# Tracing substitutions in a nanobody against a Rhizobium RelE/ParE family toxin

The starting design was a 114-residue nanobody (VHH) modelled against the strands and neighbouring loops of a type II toxin-antitoxin system RelE/ParE family toxin from an unclassified Rhizobium. All structures and binding outcomes here came from computational prediction, and none was measured.

Target sequence, possibly a single domain of the protein: MAELVFTNRAKRDLRRMWQTIARHNNTAADGLYQRMMAKLQRASAYPFIGPARPEIAERARVIVEGNYIAIYEPTNTGILVVGIVDGRRDPETW

Starting nanobody: DVQLQESGGGLVQAGGSLRLSCAASGSISDFLLAGWWRQAPGKEREFVARILDDKHTRLADSVKGRFTISIDSAENTLALQMNRLKPEDTAVYYCFAFDEGNYWGQGTQVTVSS

The two are predicted to dock like this:
């Protein structure tokens, strides 16, 4: 079974992503969460599916859902999610 | 905006040790990742080590077993302990952090004499 692991920062980022949207629309927040989790689960099975971003870290790759960008690294058994950032907060990077 | 400042570089004989430190203007434990890169004269900047906030570490193959990366939360510093130094470790060492952007220190020179 491919493993999907989150750092402590990534867990906090996922909660903050949900909370930010849920202030205005709980259904949209749940939908975003479910779509992001589905993409991350797929990346755990196909760790090189996301484009490489070596300027972030040597093995960093990204998955995008809506305005949010999940940063992860492949592992021997799946992926490690390093963080989730709002692409609108730093548009020059994303 | 994150500011990073390295310290601890210098001249050391082969086989010796140095400890580099990197002070940050923000809390290092809040960064997505922090690490060290180095650049020798005439070479491209190369990865040395990185650490994530729950202590997931990765080191370049050339330094495994000799270098250790850590965060001191009480001092809010990123550290690189370098043991059994070799002349090929001679380089400018850069502290690096990512948190919604890339941040680099000014670099600190490490020179290993034979």
């Amino acid at each position: 079974m491919a493993e999907l692991v989150f750092t402590n920062r990534a867990k906090r980022d996922l909660r903050r992503m949900w909370q930010t949207i849920a202030r205005h629309n709980n259904t949209a927040a749940d939908g975003l969460y479910q779509r992001m989790m589905a993409k991350l689960q797929r990346a755990s099975a196909y760790p090189f599916i996301g484009p490489a971003r070596p300027e972030i870290a040597e093995r960093a790759r990204v998955i995008v859902e809506g305005n949010y960008i999940a940063i992860y690294e492949p592992t021997n058994t799946g992926i490690l999610v390093v963080g989730i950032v709002d692409g609108r907060r730093d548009p020059e990077t994303w | 905006d994150v500011q990073l400042q390295e310290s601890g570089g210098g001249l050391v004989q082969a086989g010796g040790s140095l400890r580099l430190s990197c002070a940050a203007s923000g809390s290092i434990s809040d960064f997505l990742l922090a690490g060290w890169w180095r650049q020798a004269p005439g070479k491209e900047r190369e990865f040395v080590a990185r650490i994530l906030d729950d202590k997931h570490t990765r080191l370049a193959d050339s330094v495994k077993g000799r270098f250790t990366i850590s965060i001191d939360s009480a001092e809010n510093t990123l550290a690189l302990q370098m043991n059994r130094l070799k002349p090929e470790d001679t380089a400018v060492y850069y502290c690096f952090a990512f948190d919604e952007g890339n941040y680099w220190g000014q670099g600190t020179q490490v020179t290993v004499s034979s």

Numbering is sequential along each chain and follows no antibody scheme.

In the binder's CDR1, Leu32 lay against target Arg9, Val82 and Gly83. In CDR2, Leu52 and His56 covered target Leu80, while Arg50 and Arg58 formed salt bridges with target Glu73 and Glu58, respectively. In CDR3, Phe98 nestled among target Ile56, Ile71 and Trp94, and Asp99 paired with target Arg9. Framework Phe47 touched target Glu58.

Each mutant was built from and compared with the parent sequence, meaning the best design so far. All substitutions were in the binder.

## 1. Asp54Ser and Glu100Arg

Asp54 in CDR2 had no lasting target contact, and Glu100 in CDR3 rested on target Val85. The mutant was a poorer predicted binder and was dropped. It could not be placed reliably on the target, so neither substitution could be singled out.

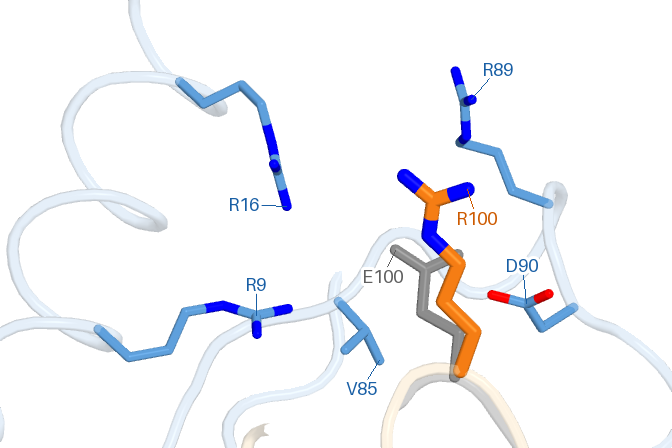
Glu100Arg, with the old side chain gray, the new one orange, and target Arg9, Arg16, Val85, Arg89 and Asp90 blue. Dashes in these pictures mark polar contacts in a single prediction; the text follows the consensus of the predictions, so the two can differ.

## 2. Arg58Tyr

Binder Arg58 paired with target Glu58 and lay against the like-charged target Arg59. With tyrosine there, predicted affinity was far lower, and the parent sequence stayed. No dependable binding mode emerged, suggesting that the positive charge was worth more than any repulsion it caused.

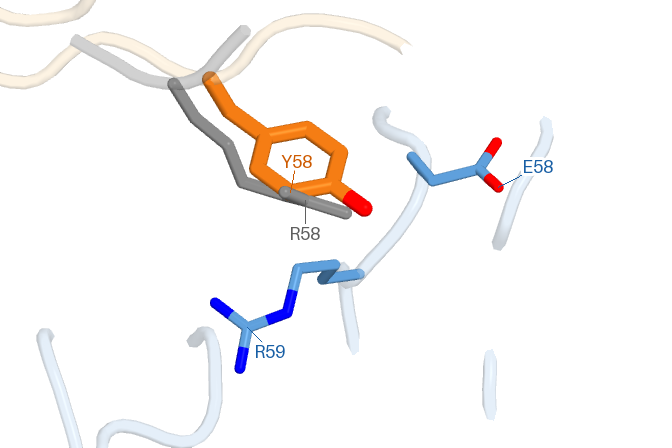
Arg58Tyr beside target Glu58 and Arg59.

## 3. Glu100Pro

Proline replaced the CDR3 glutamate that touched target Val85. The modelled interaction got weaker, so glutamate was retained. Proline kept that contact and binder Phe98 gained one with target Thr93, leaving the decline unexplained by contacts. Proline may have constrained the loop unfavorably.

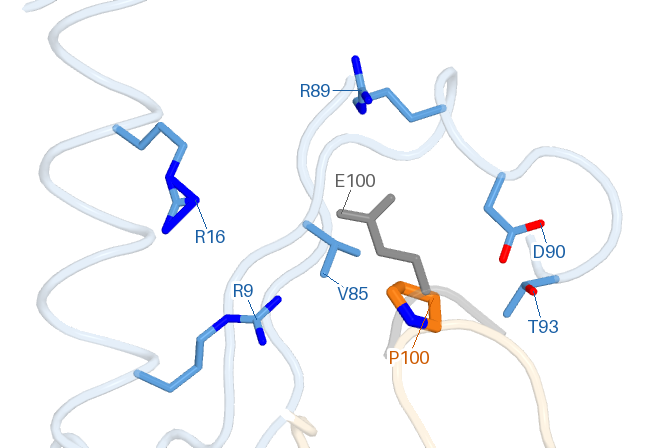
Glu100Pro with target residues including Val85 and Thr93.

## 4. Asp54Gln and Asn102Glu

Binder Asp54 made no regular contact, whereas Asn102 in CDR3 hydrogen-bonded to the backbone of target Glu55. The pair was predicted to diminish binding and was discarded. The mutant's placement was uncertain. Glutamate cannot donate a hydrogen bond as asparagine does, but losing Asp54 may also have mattered.

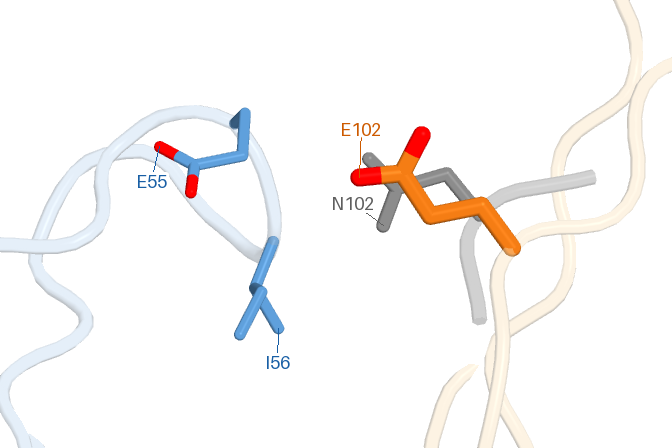
Asn102Glu near target Glu55 and Ile56.

## 5. Leu32Tyr and Asp53Gln

Binder Leu32 sat against target Arg9, Val82 and Gly83. Asp53 in CDR2 touched target Asn8 and hydrogen-bonded to the backbone of target Arg9. This mutant was a far poorer predicted binder and went no further. It found no convincing position, perhaps because tyrosine crowded the site or glutamine disrupted the hydrogen bond.

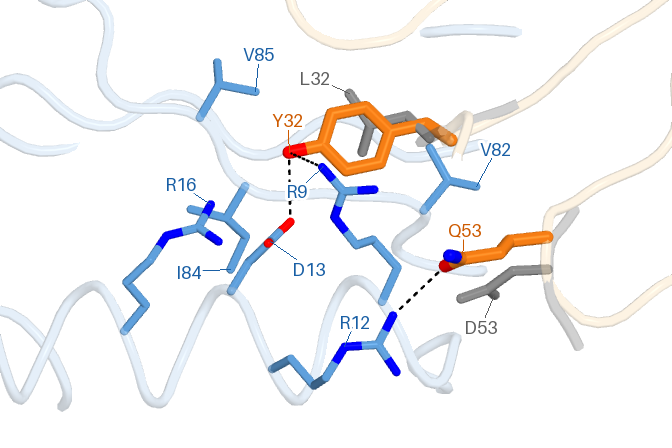
Leu32Tyr and Asp53Gln with target residues including Arg9, Arg12 and Val82.

## 6. Leu32Ile and Leu52Ala

Binder Leu32 met target Arg9, Val82 and Gly83, while Leu52 covered target Thr7, Leu80 and Val82. Predicted affinity was higher, and this mutant became the parent sequence.

Ile32 kept leucine's partners, but Ala52 only grazed target Thr7 and Val82. Binder Leu33 traded target Ala57 for Val82, and binder Glu100 gained a salt bridge with target Arg9. Binder Asp53 lost its hydrogen bond to that arginine's backbone, and binder Phe96 eased away from target Ile56. The nanobody may have settled into a better fit, though neither substitution could be credited alone.

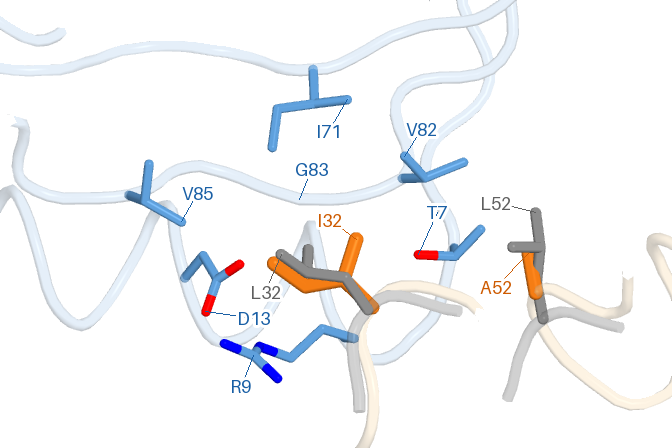
Leu32Ile and Leu52Ala with target residues including Thr7, Arg9, Val82 and Gly83.

## 7. Phe31Gln

Phe31 in CDR1 only brushed target Arg9. Glutamine was predicted to be very harmful and was not adopted. The complex became poorly defined, which so light a contact did not explain. The ring may have supported the shape of CDR1.

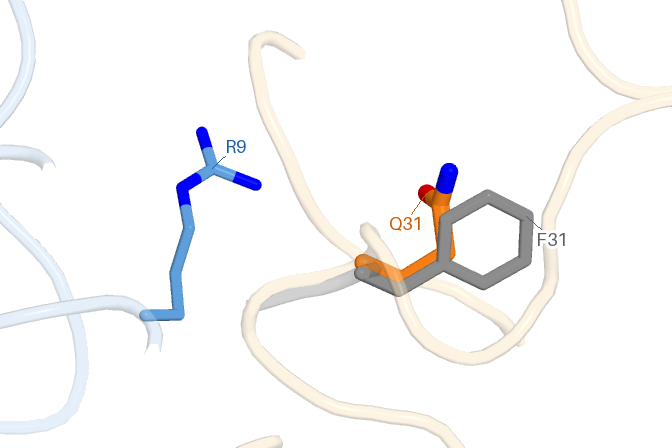
Phe31Gln, overlaid on the parent's pose, near target Arg9.

## 8. Ile32Leu and Ala52Thr

Binder Ile32 contacted target Arg9, Val82 and Gly83, and Ala52 skimmed target Thr7 and Val82. The modelled interaction weakened, leaving the parent sequence in place.

Leu32 also reached target Ile71, and Thr52 leaned on target Thr7. Binder Asp53 shifted from target Thr7 to Arg9 and Arg12, while binder Asp30 and Glu100 lost salt bridges to target Arg12 and Arg9, respectively. Those losses may have outweighed the gains.

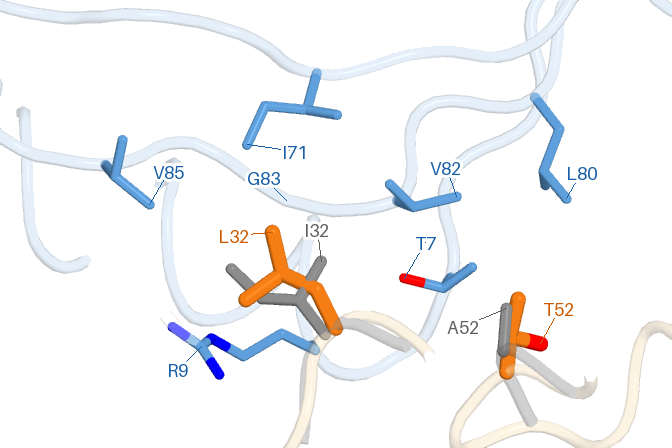
Ile32Leu and Ala52Thr with target residues including Thr7, Arg9, Ile71 and Val82.

## 9. Asp53Glu

In the parent sequence, Asp53 touched target Thr7 and hydrogen-bonded to the backbone of target Asn8. Lengthening it lowered predicted affinity, so aspartate stayed. The contacts were unchanged and offered no explanation, although a more flexible side chain may cost more to hold in place.

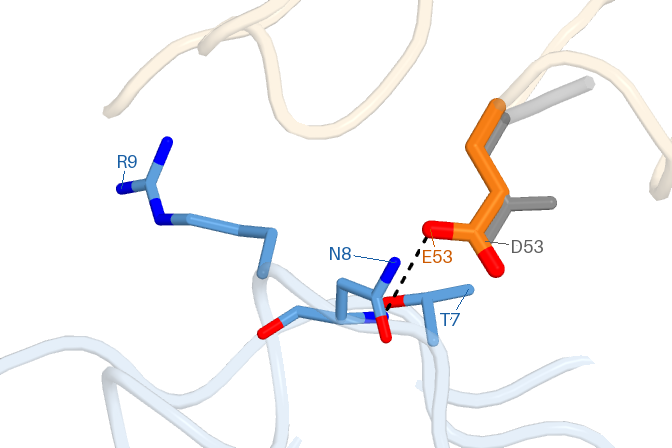
Asp53Glu beside target Thr7, Asn8 and Arg9.

## 10. Asp30Thr and Ile32Val

Asp30 in CDR1 made a backbone hydrogen bond to target Arg9 and a salt bridge with target Arg12. Binder Ile32 lay on target Arg9, Val82 and Gly83. Together the substitutions were predicted to diminish binding sharply, and both were dropped. No trustworthy pose remained. The smaller valine may have underfilled its site, with threonine possibly adding to the damage.

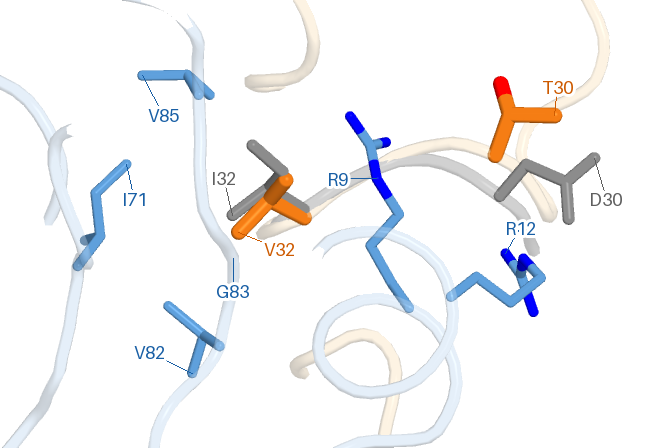
Asp30Thr and Ile32Val, overlaid on the parent's pose, with target residues including Arg9, Arg12 and Val82.

## 11. His56Tyr

His56 in CDR2 rested on target Leu80. Tyrosine was predicted to boost binding and joined the parent sequence. It kept that contact and extended to target Val5 and Thr7, so the larger ring probably covered this largely nonpolar patch better. Binder Leu33 regained target Ala57 and binder Asp53 closed against target Asn8, while binder Asn102 lost its hydrogen bond to target Glu55.

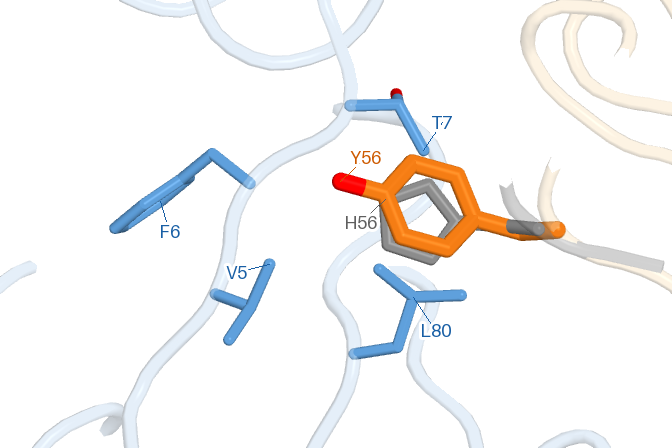
His56Tyr with target Val5, Phe6, Thr7 and Leu80.

## 12. Asp30Gly and Phe96Ile

Binder Asp30 engaged target Arg9 and Arg12, while Phe96 in CDR3 scarcely reached target Ile56. Predicted affinity was essentially unchanged, and the parent sequence was kept. Gly30 preserved the backbone hydrogen bond without the salt bridge, Ile96 made no consistent contact, and binder Leu33 left target Ala57. The salt bridge therefore seemed dispensable in this combination.

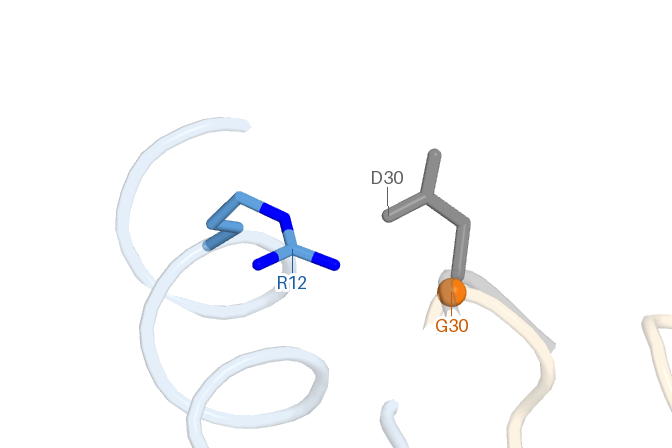
Asp30Gly near target Arg12.

## 13. Asp53Phe

Binder Asp53 lay against target Thr7 and Asn8, hydrogen-bonding to the latter's backbone. Phenylalanine made a far poorer predicted binder, which was set aside. The mutant had no clear docking position. A bulky ring unable to accept that hydrogen bond probably did not suit the start of the target helix.

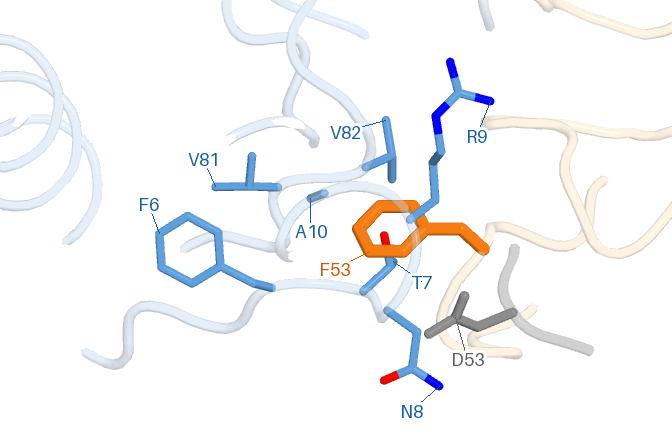
Asp53Phe, overlaid on the parent's pose, with target residues including Thr7, Asn8 and Arg9.

## 14. Arg58Trp and Asp99Glu

Binder Arg58 now bridged target Glu58 and Glu73 while touching target Arg59, and binder Asp99 paired with target Arg9. The modelled interaction got much weaker, and neither substitution was kept.

Trp58 hydrogen-bonded to target Glu73 and touched Leu80, while binder Tyr56 lost target Val5. Because Glu99 maintained its salt bridge, losing arginine's charge seemed the likelier cause, consistent with Arg58Tyr.

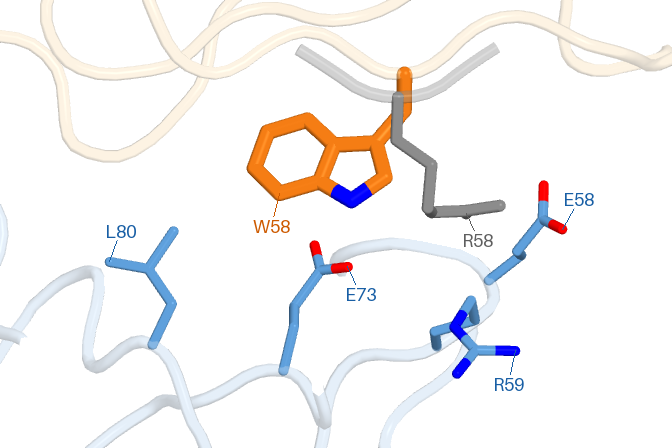
Arg58Trp among target Glu58, Arg59, Glu73 and Leu80.

## 15. Ile32Phe and Asp99Tyr

Binder Ile32 adjoined target Arg9, Val82 and Gly83, and binder Asp99 formed a salt bridge with the same arginine. Predicted affinity fell steeply, so the parent sequence stood.

Phe32 additionally reached target Ile71 and Val85, and binder Glu100 lost its contact with that valine. Tyr99 hardly met target Arg9. The missing charge pair, crowding by phenylalanine, or both could have been responsible.

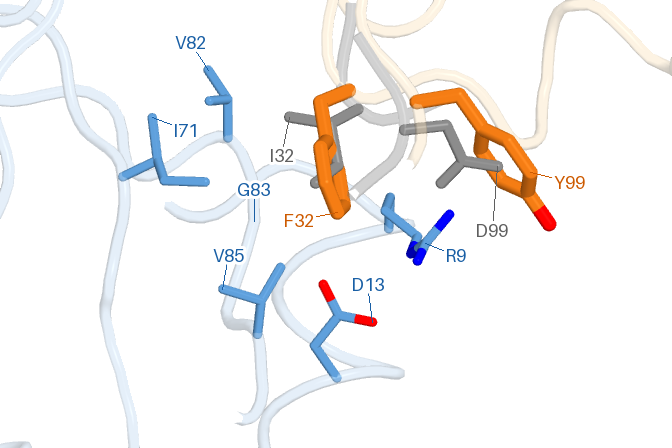
Ile32Phe and Asp99Tyr with target residues including Arg9, Ile71 and Val85.

## 16. Phe96His and Glu100Arg

Binder Phe96 grazed target Ile56, while Glu100 touched target Val85 and formed salt bridges with target Arg9 and Arg89. The pair was predicted to be helpful and was carried forward.

His96 lightly touched target Glu55 and Ile56, Arg100 lay against target Asp90, and binder Leu33 lost target Ala57. With salt bridges given up, the contacts did not readily explain the gain. Attraction to target Asp90 may have helped, but Glu100Arg had also appeared in the first mutant, a poorer predicted binder, so the accompanying residues probably mattered.

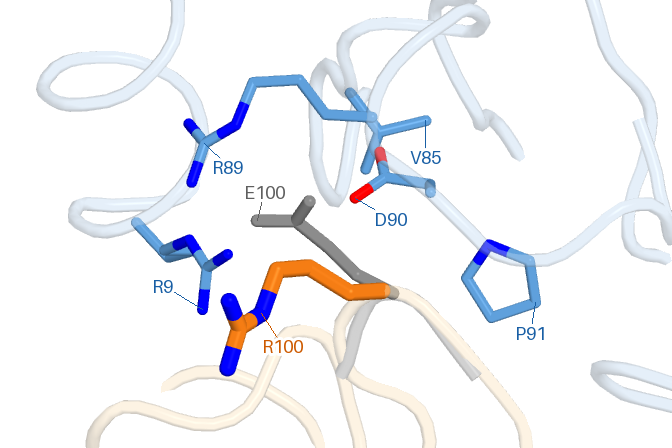
Glu100Arg with target Arg9, Val85, Arg89, Asp90 and Pro91.

## The final design

The best design was mutant 16, carrying Leu32Ile, Leu52Ala, His56Tyr, Phe96His and Glu100Arg. It was a far better predicted binder than the starting nanobody, with a confidently modelled interface.

Final sequence: DVQLQESGGGLVQAGGSLRLSCAASGSISDFILAGWWRQAPGKEREFVARIADDKYTRLADSVKGRFTISIDSAENTLALQMNRLKPEDTAVYYCHAFDRGNYWGQGTQVTVSS

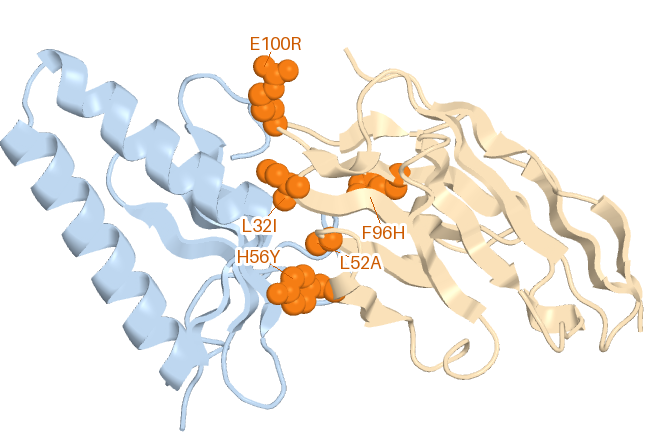
The whole final complex, with the target pale blue, the binder pale orange and side chains that differ from the start as orange spheres.

## What this target wants from a binder

On the target's strands, the predictions favored closely fitted side chains. Binder Tyr56, spanning target Val5, Thr7 and Leu80, was the only gain isolated by a single substitution. Binder Ile32, against target Arg9, Val82 and Gly83, was favored together with a small Ala52.

Around that surface, the predictions favored a short hydrogen-bond acceptor, binder Asp53, at the backbone of target Asn8, and a positive binder Arg58 near target Glu58 and Glu73. An acid at binder position 99 also seemed suited to target Arg9. Binder Phe47, Arg50 and Phe98 held their contacts in the final design but were never varied. His96 and Arg100 were supported only as a pair, and position 30 appeared to contribute mainly through its backbone.

The predictions argued against aromatic rings at binder positions 53 and 58, lengthening Asp53, and replacing Phe31 with glutamine despite its faint contact. Valine or aromatics at position 32, and changes to Asp54, also warranted caution, although each was tested only alongside another substitution.